# Designing an antibody Fv against lipoprotein LpqH

The target is LpqH, a lipoprotein from Mycobacteriaceae, and the sequence used here may cover just one domain. The site consists mostly of β-strands, with a few loop residues, and mixes small hydrophobic side chains with charged ones.

Target sequence: MLTAKGPVQCTDDASGIRTIKVGPDSEYTAEVTSDENFSVVKMDFGVVDGVPMQVRTSGGTVPAQGRKSGNSYSIVGTAQGTDPSTKSVVKKDFKFEATCP

Starting Fv: VH: DVQLQESGPSLVKPSQTLSLTCSVTGDSSEYYDWSWIRKFPGNRLEYMGYVDSRGDPYYNPSLKSRISITRDTSKNQYYLDLNSVTTEDTATYYCANKVGDYWGQGTLVTVSA VL: DIVLTQSPATLSVTPGNSVSLSCRASQSVDLLLHWYQQKSHESPRLLIKYVNLLESGIPSRFRGRGRGTRFRLSINSVETEDFGMYFCQQKDEKTATFGGGTKLEIK

A model of the two together, with the target as the first chain:
């Protein structure tokens, strides 16, 4: 299971999307809506064991589920990547927890 | 993509060790966490445990004294050993990835004298 | 220990009608609740992850909801292919458990 840890940075854009970055190199990223109807837009976990890992949109849905309480976020789901050398599909569950400053 | 196949004996005597193999084709098994699940007569499912991508096992506490889950990544094979079996271990045994979207077809193991 | 209790044990329905299956956890599992289908002579099939995320290829007539300790799987306009066993499952980093199952059968 992929678990986000480390420093948290949060930024808001003009379109109502909050970007949450976790880790010393900001390697774990969540994009969420910043309004009352919280939803997960995108997750990116960078390169994990040589495989780029992310949550991909499928059929217009993002395979992640989350909740927000104040500035605290809890997001769970399944990240996917393709090993560039073997072309193997890799899937890993993840838990992303962060509190924006 | 990924295909799983269970193999091993279909009949095991009480007090013996049940040993099963999960063979994985179509993908590198070292990236996945691999689980064993069994289905009893009467349609109850039990999660037995898994081995993670680093080779560390995690077991259902009810089985912890009798279960071993291991792997051989060079062969893309995963192994279940269940010691000291009784007739209550009669079940269909499945291997699956921990995410749960790839399953073997299952193998029925009967424990009988 | 987390115990998942499914009800009813058996649900008889005429195709075209809608049903709702219950899963209750002995303690909060937050959003870590999944649903499987198992038809006769088949392996379990993952339907829904994390309460309400439909797996690829699963018809939109399947819908999940809930949080914490109470969860439901709804099937709108049941089709003949939907008959079989339905299991809820919780899992986290170290453990997983299944509910006792609900058998969906033709009335």
């Amino acid at each position: 299971m992929l678990t986000a840890k480390g420093p948290v940075q949060c930024t808001d854009d003009a379109s109502g999307i909050r970007t949450i970055k976790v880790g010393p190199d900001s390697e774990y990223t969540a994009e969420v809506t910043s309004d009352e109807n919280f939803s997960v837009v995108k997750m990116d976990f960078g390169v994990v064991d040589g495989v780029p890992m992310q949550v991909r949109t499928s059929g217009g849905t993002v395979p992640a589920q989350g909740r927000k309480s104040g500035n605290s976020y809890s997001i769970v789901g399944t990240a996917q990547g393709t090993d560039p050398s073997t072309k193997s599909v890799v899937k890993k569950d993840f838990k992303f927890e962060a509190t924006c400053p | 993509d990924v295909q799983l196949q269970e193999s091993g004996p279909s009949l095991v005597k009480p007090s013996q060790t049940l040993s099963l193999t999960c063979s994985v084709t179509g993908d590198s098994s070292e990236y996945y966490d691999w689980s064993w699940i069994r289905k009893f007569p009467g349609n109850r499912l039990e999660y037995m445990g898994y081995v993670d991508s680093r080779g560390d096992p995690y077991y259902n506490p009810s089985l912890k004294s009798r279960i071993s889950i291991t792997r051989d990544t060079s062969k893309n094979q995963y192994y279940l050993d269940l010691n000291s079996v009784t007739t209550e271990d009669t079940a269909t045994y499945y291997c699956a990835n921990k995410v749960g979207d790839y399953w073997g077809q299952g193998t029925l193991v009967t424990v009988s004298a | 220990d987390i115990v998942l209790t499914q009800s009813p044990a058996t649900l008889s329905v005429t195709p075209g009608n809608s049903v709702s299956l219950s899963c209750r956890a002995s303690q909060s599992v937050d959003l870590l609740l999944h649903w499987y289908q198992q038809k006769s002579h088949e392996s379990p099939r993952l339907l829904i992850k994390y309460v309400n995320l439909l797996e690829s290829g699963i018809p939109s007539r399947f819908r999940g909801r809930g949080r914490g300790t109470r969860f439901r799987l709804s099937i709108n306009s049941v089709e003949t292919e939907d008959f079989g066993m339905y299991f809820c499952q919780q899992k986290d980093e170290k453990t997983a458990t299944f509910g006792g199952g609900t058998k969906l059968e033709i009335k």

All structures and outcomes here are computed predictions, with no measurement behind them. Numbering runs sequentially along each chain and follows no antibody scheme. Binder residues are marked heavy or light, and each candidate is compared with the working design, meaning the best one so far.

## The light-chain loops

Light K94D, a charge reversal in CDR-L3, is predicted to be harmless. Neither lysine nor aspartate keeps a lasting contact with the target, which probably explains why the charge matters so little. The starting Fv remains the working design.

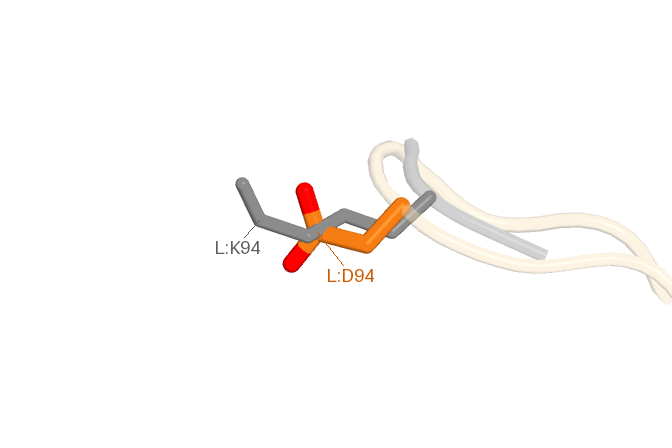
Light K94D, with the old side chain gray and the new one orange; target residues, blue in close-ups, are too distant to be drawn here. In every panel, a dashed line is a polar contact in that particular model; a bond that most other predictions lack is treated as absent in the text.

Light Y50T, in CDR-L2, is expected to hurt badly. The tyrosine lies against target Val76 and Gly77 and hydrogen-bonds to target Asp93 and the Gly77 backbone. With threonine, the Fv cannot be placed reliably on the target. A short side chain likely cannot cover the strand surface as the ring does, and the substitution is dropped.

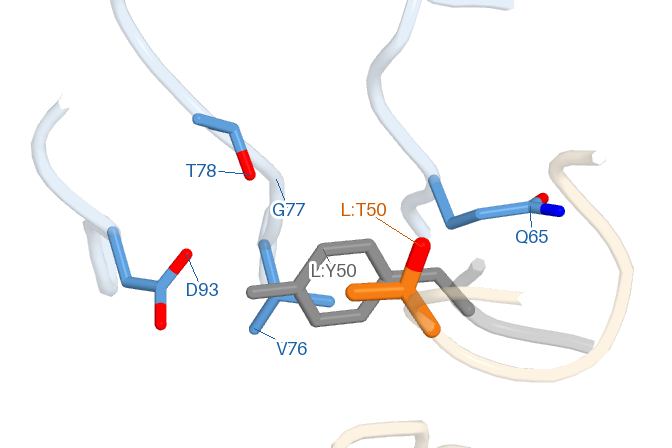
Light Y50T with target Gln65, Val76, Gly77, Thr78 and Asp93.

With light L31H, in CDR-L1, computed binding goes down sharply. Leucine rests on target Gln65 and Gly66, whereas the histidine candidate gives no trustworthy complex to inspect. A rigid, polar ring may fit poorly where an aliphatic group sat. Leucine stays.

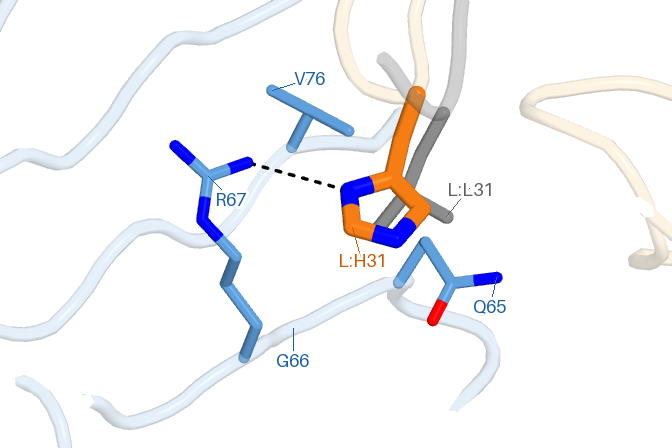
Light L31H beside target Gln65, Gly66, Arg67 and Val76.

Light Y50F is expected to help. Removing the hydroxyl gives up the hydrogen bonds to target Gly77 and Asp93, but the ring still covers Val76 and Gly77 and now leans on Asp93, while its backbone bonds to target Gln65. Nearby, light Asp30 gains a hydrogen bond to target Ser74 and a salt bridge to target Lys95, though it also approaches the like charge of target Glu97. The ring thus appears to be the useful part of the tyrosine. This candidate becomes the working design.

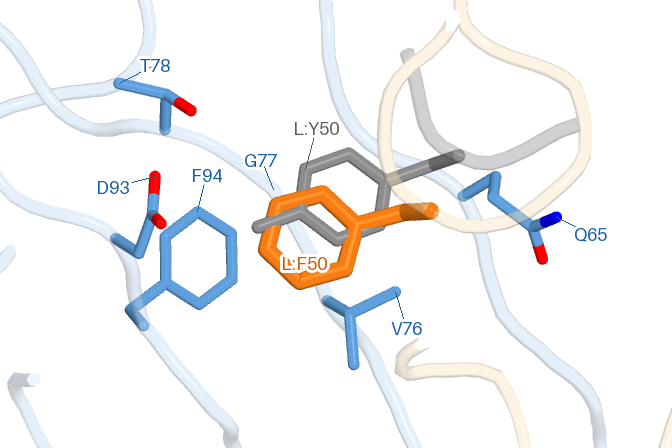
Light Y50F among target Gln65, Val76, Gly77, Thr78, Asp93 and Phe94.

## CDR-H1 and the light-chain packing patch

Heavy Y31I, in CDR-H1, leaves computed binding about level. Tyrosine touches target Val51, Asp83 and Val90 and hydrogen-bonds to Asp83. Isoleucine keeps only Val90, and the bond from light Asp30 to target Ser74 also goes. The contacts do not explain why these losses cost so little. The substitution is not carried forward.

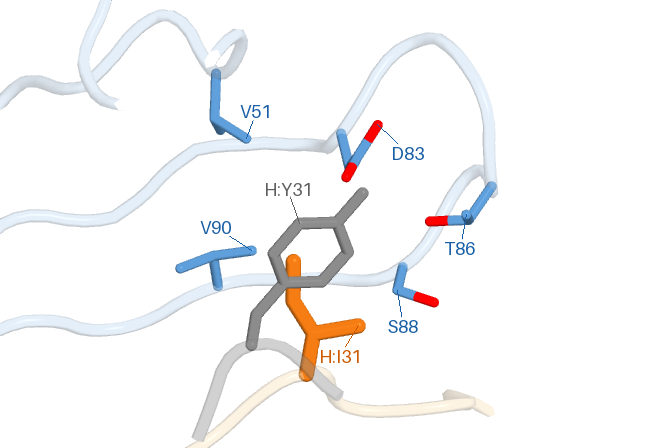
Heavy Y31I near target Val51, Asp83 and Val90.

Light F50G is predicted to be very harmful. Glycine removes the whole side chain that covered target Val76, Gly77 and Asp93, and no dependable binding arrangement emerges. As with threonine, the missing ring is the likely cause, perhaps compounded by a looser backbone. Phenylalanine is retained.

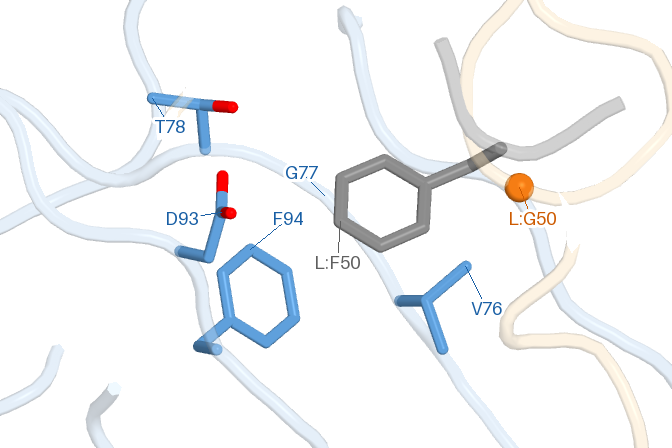
Light F50G facing target Val76, Gly77, Thr78, Asp93 and Phe94.

Computed binding goes down with light L53W, in CDR-L2. Leucine lies along target Pro63, Ala64 and Gln65, but tryptophan meets only Pro63. Light Leu31 also leaves target Gln65, and light Asp30 loses target Ser74 and Lys95. The indole may be too bulky to let the neighbouring loop settle, and it is not kept.

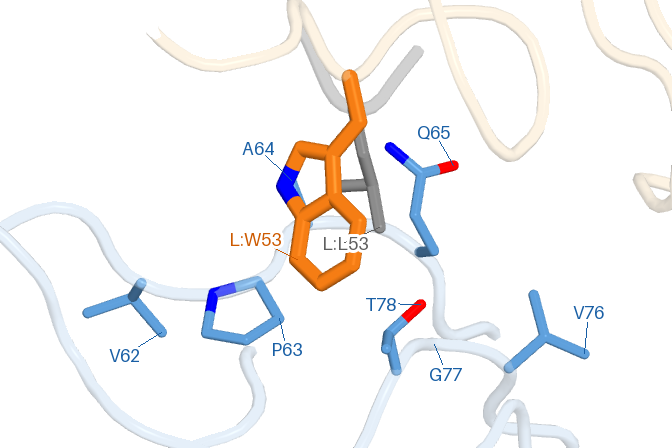
Light L53W with target Pro63, Ala64, Gln65 and Val76.

Light L32Y, in CDR-L1, is expected to hurt. Tyrosine preserves leucine's contact with target Val76 and adds one with target Lys95, while light Glu93 gains a hydrogen bond to target Thr3. However, light Asp30 loses its salt bridge to that lysine and its bond to target Ser74. The larger ring plausibly disturbs more than it adds, so the working design is unchanged.

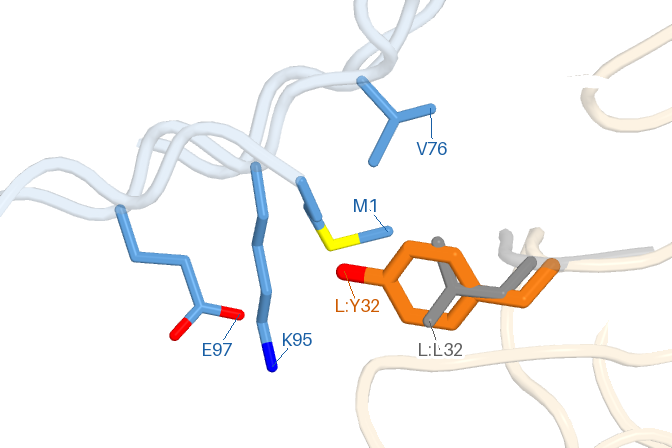
Light L32Y beside target Met1, Val76, Lys95 and Glu97.

## The heavy-chain loops and the polar edge of CDR-L2

Heavy D101M, in CDR-H3, is predicted to be harmful. Aspartate forms a salt bridge with target Lys91, which neutral methionine can only rest against. Heavy Asp27 gains a hydrogen bond to target Ser88, but heavy Tyr32 loses its bond to the target Val89 backbone, and light Asp30 parts from target Ser74 and Lys95. Nonpolar contact seems a poor replacement for the charge pair. Aspartate stays.

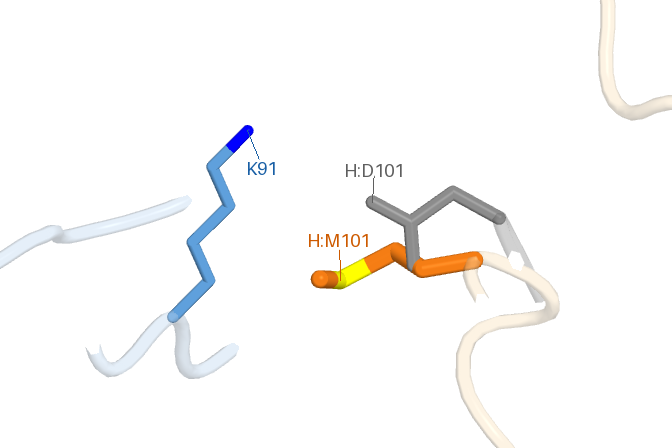
Heavy D101M next to target Lys91.

Light N52T, in CDR-L2, makes no real difference to computed binding. Asparagine both touches and hydrogen-bonds to target Gln65. Threonine keeps the hydrogen bond, which may be all this position needs, although light Asp30 loses its bond to target Ser74. The working design keeps asparagine.

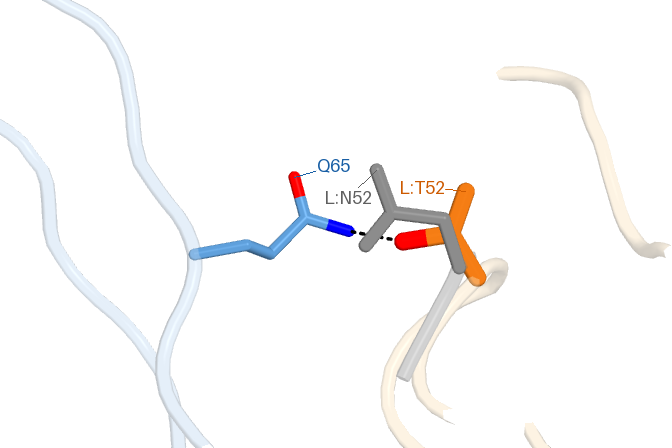
Light N52T next to target Gln65.

With heavy Y32I, in CDR-H1, computed binding goes up. Tyrosine hydrogen-bonds to the backbone of target Val89, whereas isoleucine only grazes Val89 and Val90. The surrounding loop gains hydrogen bonds: the backbones of heavy Asp27 and Ser28 reach target Ser88 and Thr86 respectively, and heavy Ser29 bonds to target Asp83. Heavy Tyr31 loses its own bond to Asp83, and light Asp30 its bond to target Ser74. The benefit probably comes indirectly, from how the loop settles. The substitution joins light Y50F in the working design.

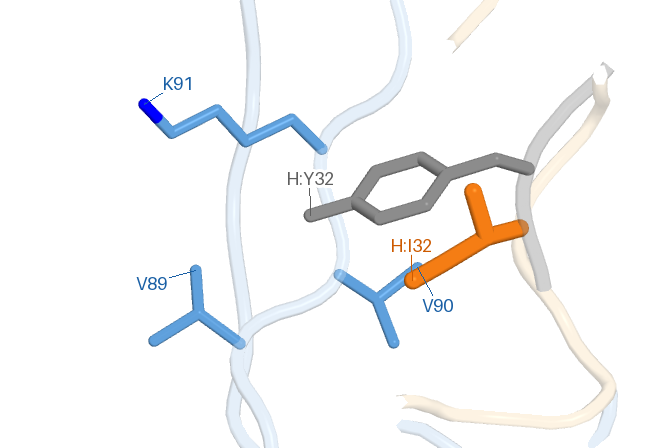
Heavy Y32I alongside target Val89, Val90 and Lys91.

Heavy K98E, a charge reversal in CDR-H3, is predicted to be helpful. Lysine scarcely reaches target Met1, and glutamate sits near the like charge of target Asp93. Hydrogen bonds from heavy Tyr31 to the target Asp49 backbone and from light Lys49 to target Thr78 disappear. These contacts do not account for the gain, though a more negative loop might suit target Lys91 and Lys92 at longer range. The glutamate is carried forward.

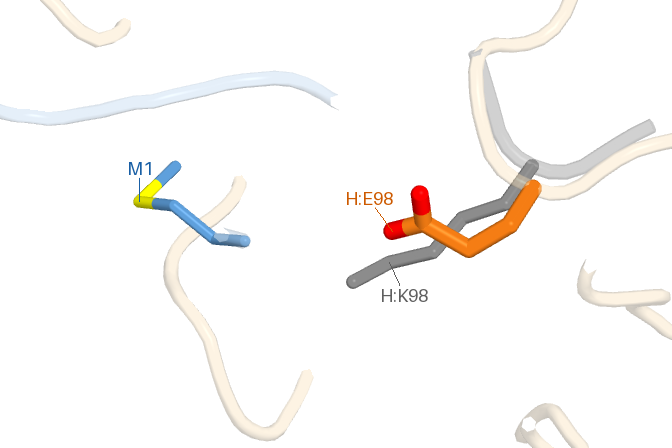
Heavy K98E with target Met1.

## The CDR1 charges and the hydrophobic face of CDR-L2

Light D30E, in CDR-L1, is expected neither to help nor to hurt. Aspartate pairs with target Arg67, while the longer glutamate pairs with target Lys95, and both lie near the negative target Glu97. One salt bridge apparently stands in for the other. Aspartate remains in the working design.

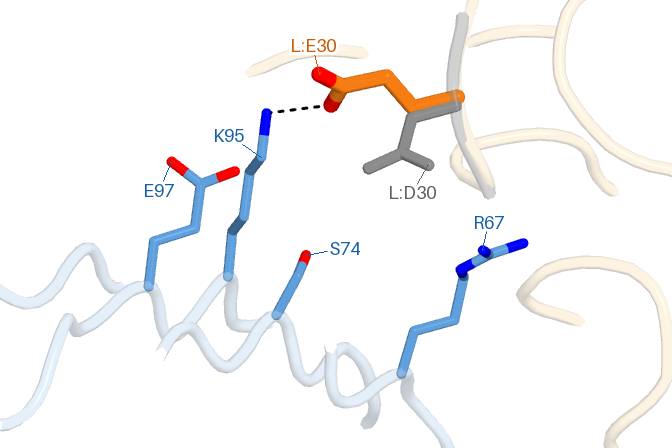
Light D30E among target Arg67, Ser74, Lys95 and Glu97.

Light L53R is predicted to be harmful. Arginine trades leucine's contact along target Pro63, Ala64 and Gln65 for a hydrogen bond to the Pro63 backbone. Taken with the tryptophan result, this suggests that the stretch prefers a compact nonpolar partner. The substitution is set aside.

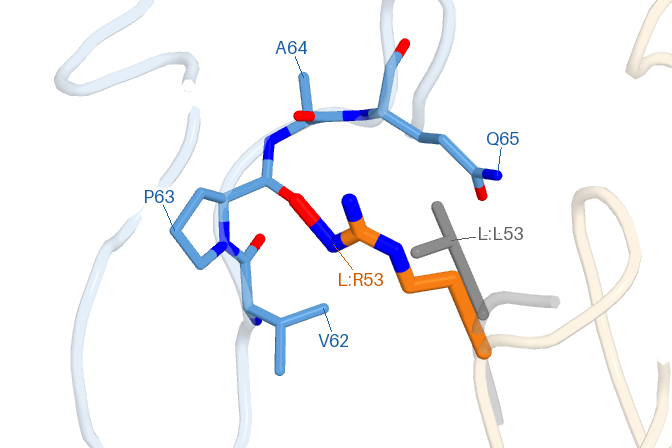
Light L53R beside target Val62, Pro63, Ala64 and Gln65.

With light F50T, computed binding goes down. Threonine still touches target Val76 but gives up Gly77, Asp93 and the backbone bond to Gln65. Light Arg67, in the framework, also comes away from the target's own Arg67. New contacts from light Asp30, Leu31 and Glu93, to target Ser74, Gly66 and Met1 respectively, do not appear to make up for the ring's broad coverage. Phenylalanine stays.

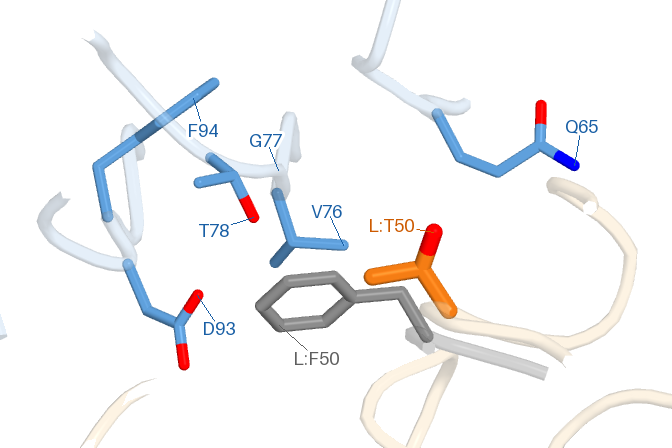
Light F50T facing target Gln65, Val76, Gly77 and Asp93.

Heavy D33Y, in CDR-H1, is expected to hurt. A salt bridge to target Lys92 becomes a hydrogen bond. Heavy Ser29 also stops resting on target Asp83, and heavy Tyr31 loses both its contact with target Val90 and its backbone bond to Lys92. Lost charge and added bulk may each contribute, and this candidate cannot separate them. It is not adopted.

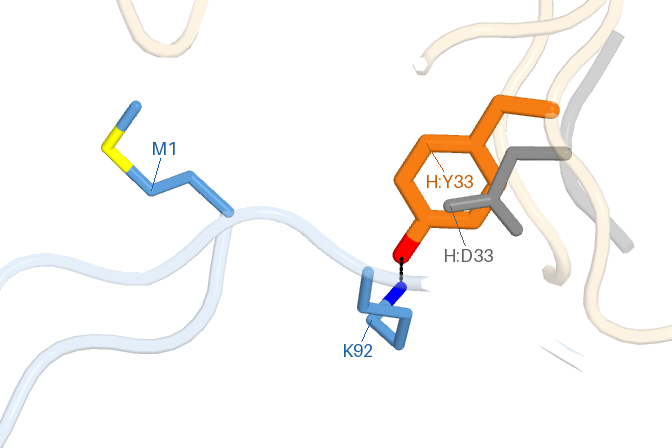
Heavy D33Y with target Met1 and Lys92.

Light L53I is predicted to be harmless. Isoleucine lies against target Pro63, Ala64 and Gln65 just as leucine does, consistent with a preference for a medium aliphatic side chain. With no clear gain, leucine is retained.

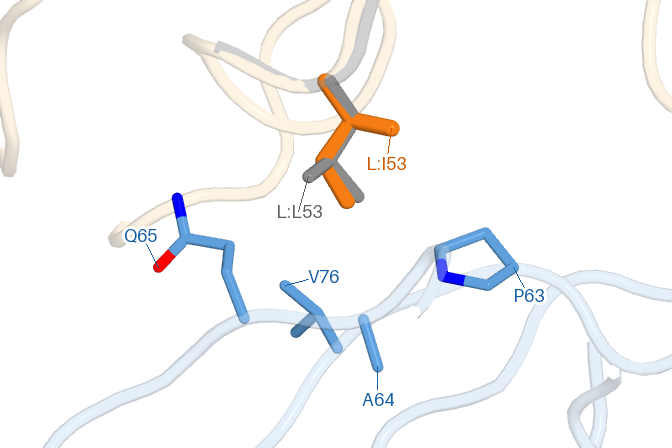
Light L53I beside target Pro63, Ala64, Gln65 and Val76.

## The whole interface

The best design overall is light Y50F + heavy Y32I + heavy K98E, and its predicted binding is far better than that of the starting Fv.

Final Fv: VH: DVQLQESGPSLVKPSQTLSLTCSVTGDSSEYIDWSWIRKFPGNRLEYMGYVDSRGDPYYNPSLKSRISITRDTSKNQYYLDLNSVTTEDTATYYCANEVGDYWGQGTLVTVSA VL: DIVLTQSPATLSVTPGNSVSLSCRASQSVDLLLHWYQQKSHESPRLLIKFVNLLESGIPSRFRGRGRGTRFRLSINSVETEDFGMYFCQQKDEKTATFGGGTKLEIK

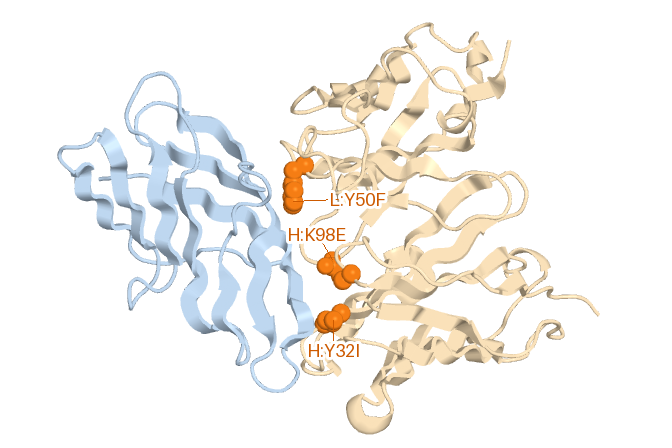
The final complex, with the target pale blue, the binder pale orange and the side chains that differ from the start as orange spheres.

On the light chain, the predictions favor an aromatic ring at position 50, lying over target Val76, Gly77 and Asp93, with phenylalanine ahead of tyrosine. Around it they favor medium aliphatic side chains: leucine at light 31 and 32, and leucine or isoleucine at light 53. Either acid serves at light 30, and either asparagine or threonine at light 52.

On the heavy chain, they favor aspartates at 101 and 33, paired with target Lys91 and Lys92 respectively. Isoleucine at heavy 32 and glutamate at heavy 98 are also preferred, although their own contacts do not show why. Heavy 31 accepts isoleucine as well as tyrosine.

The predictions argue against a small residue at light 50, histidine at light 31, tyrosine at light 32, and tryptophan or arginine at light 53. They also disfavor exchanging either lysine-paired heavy-chain aspartate for a larger neutral residue.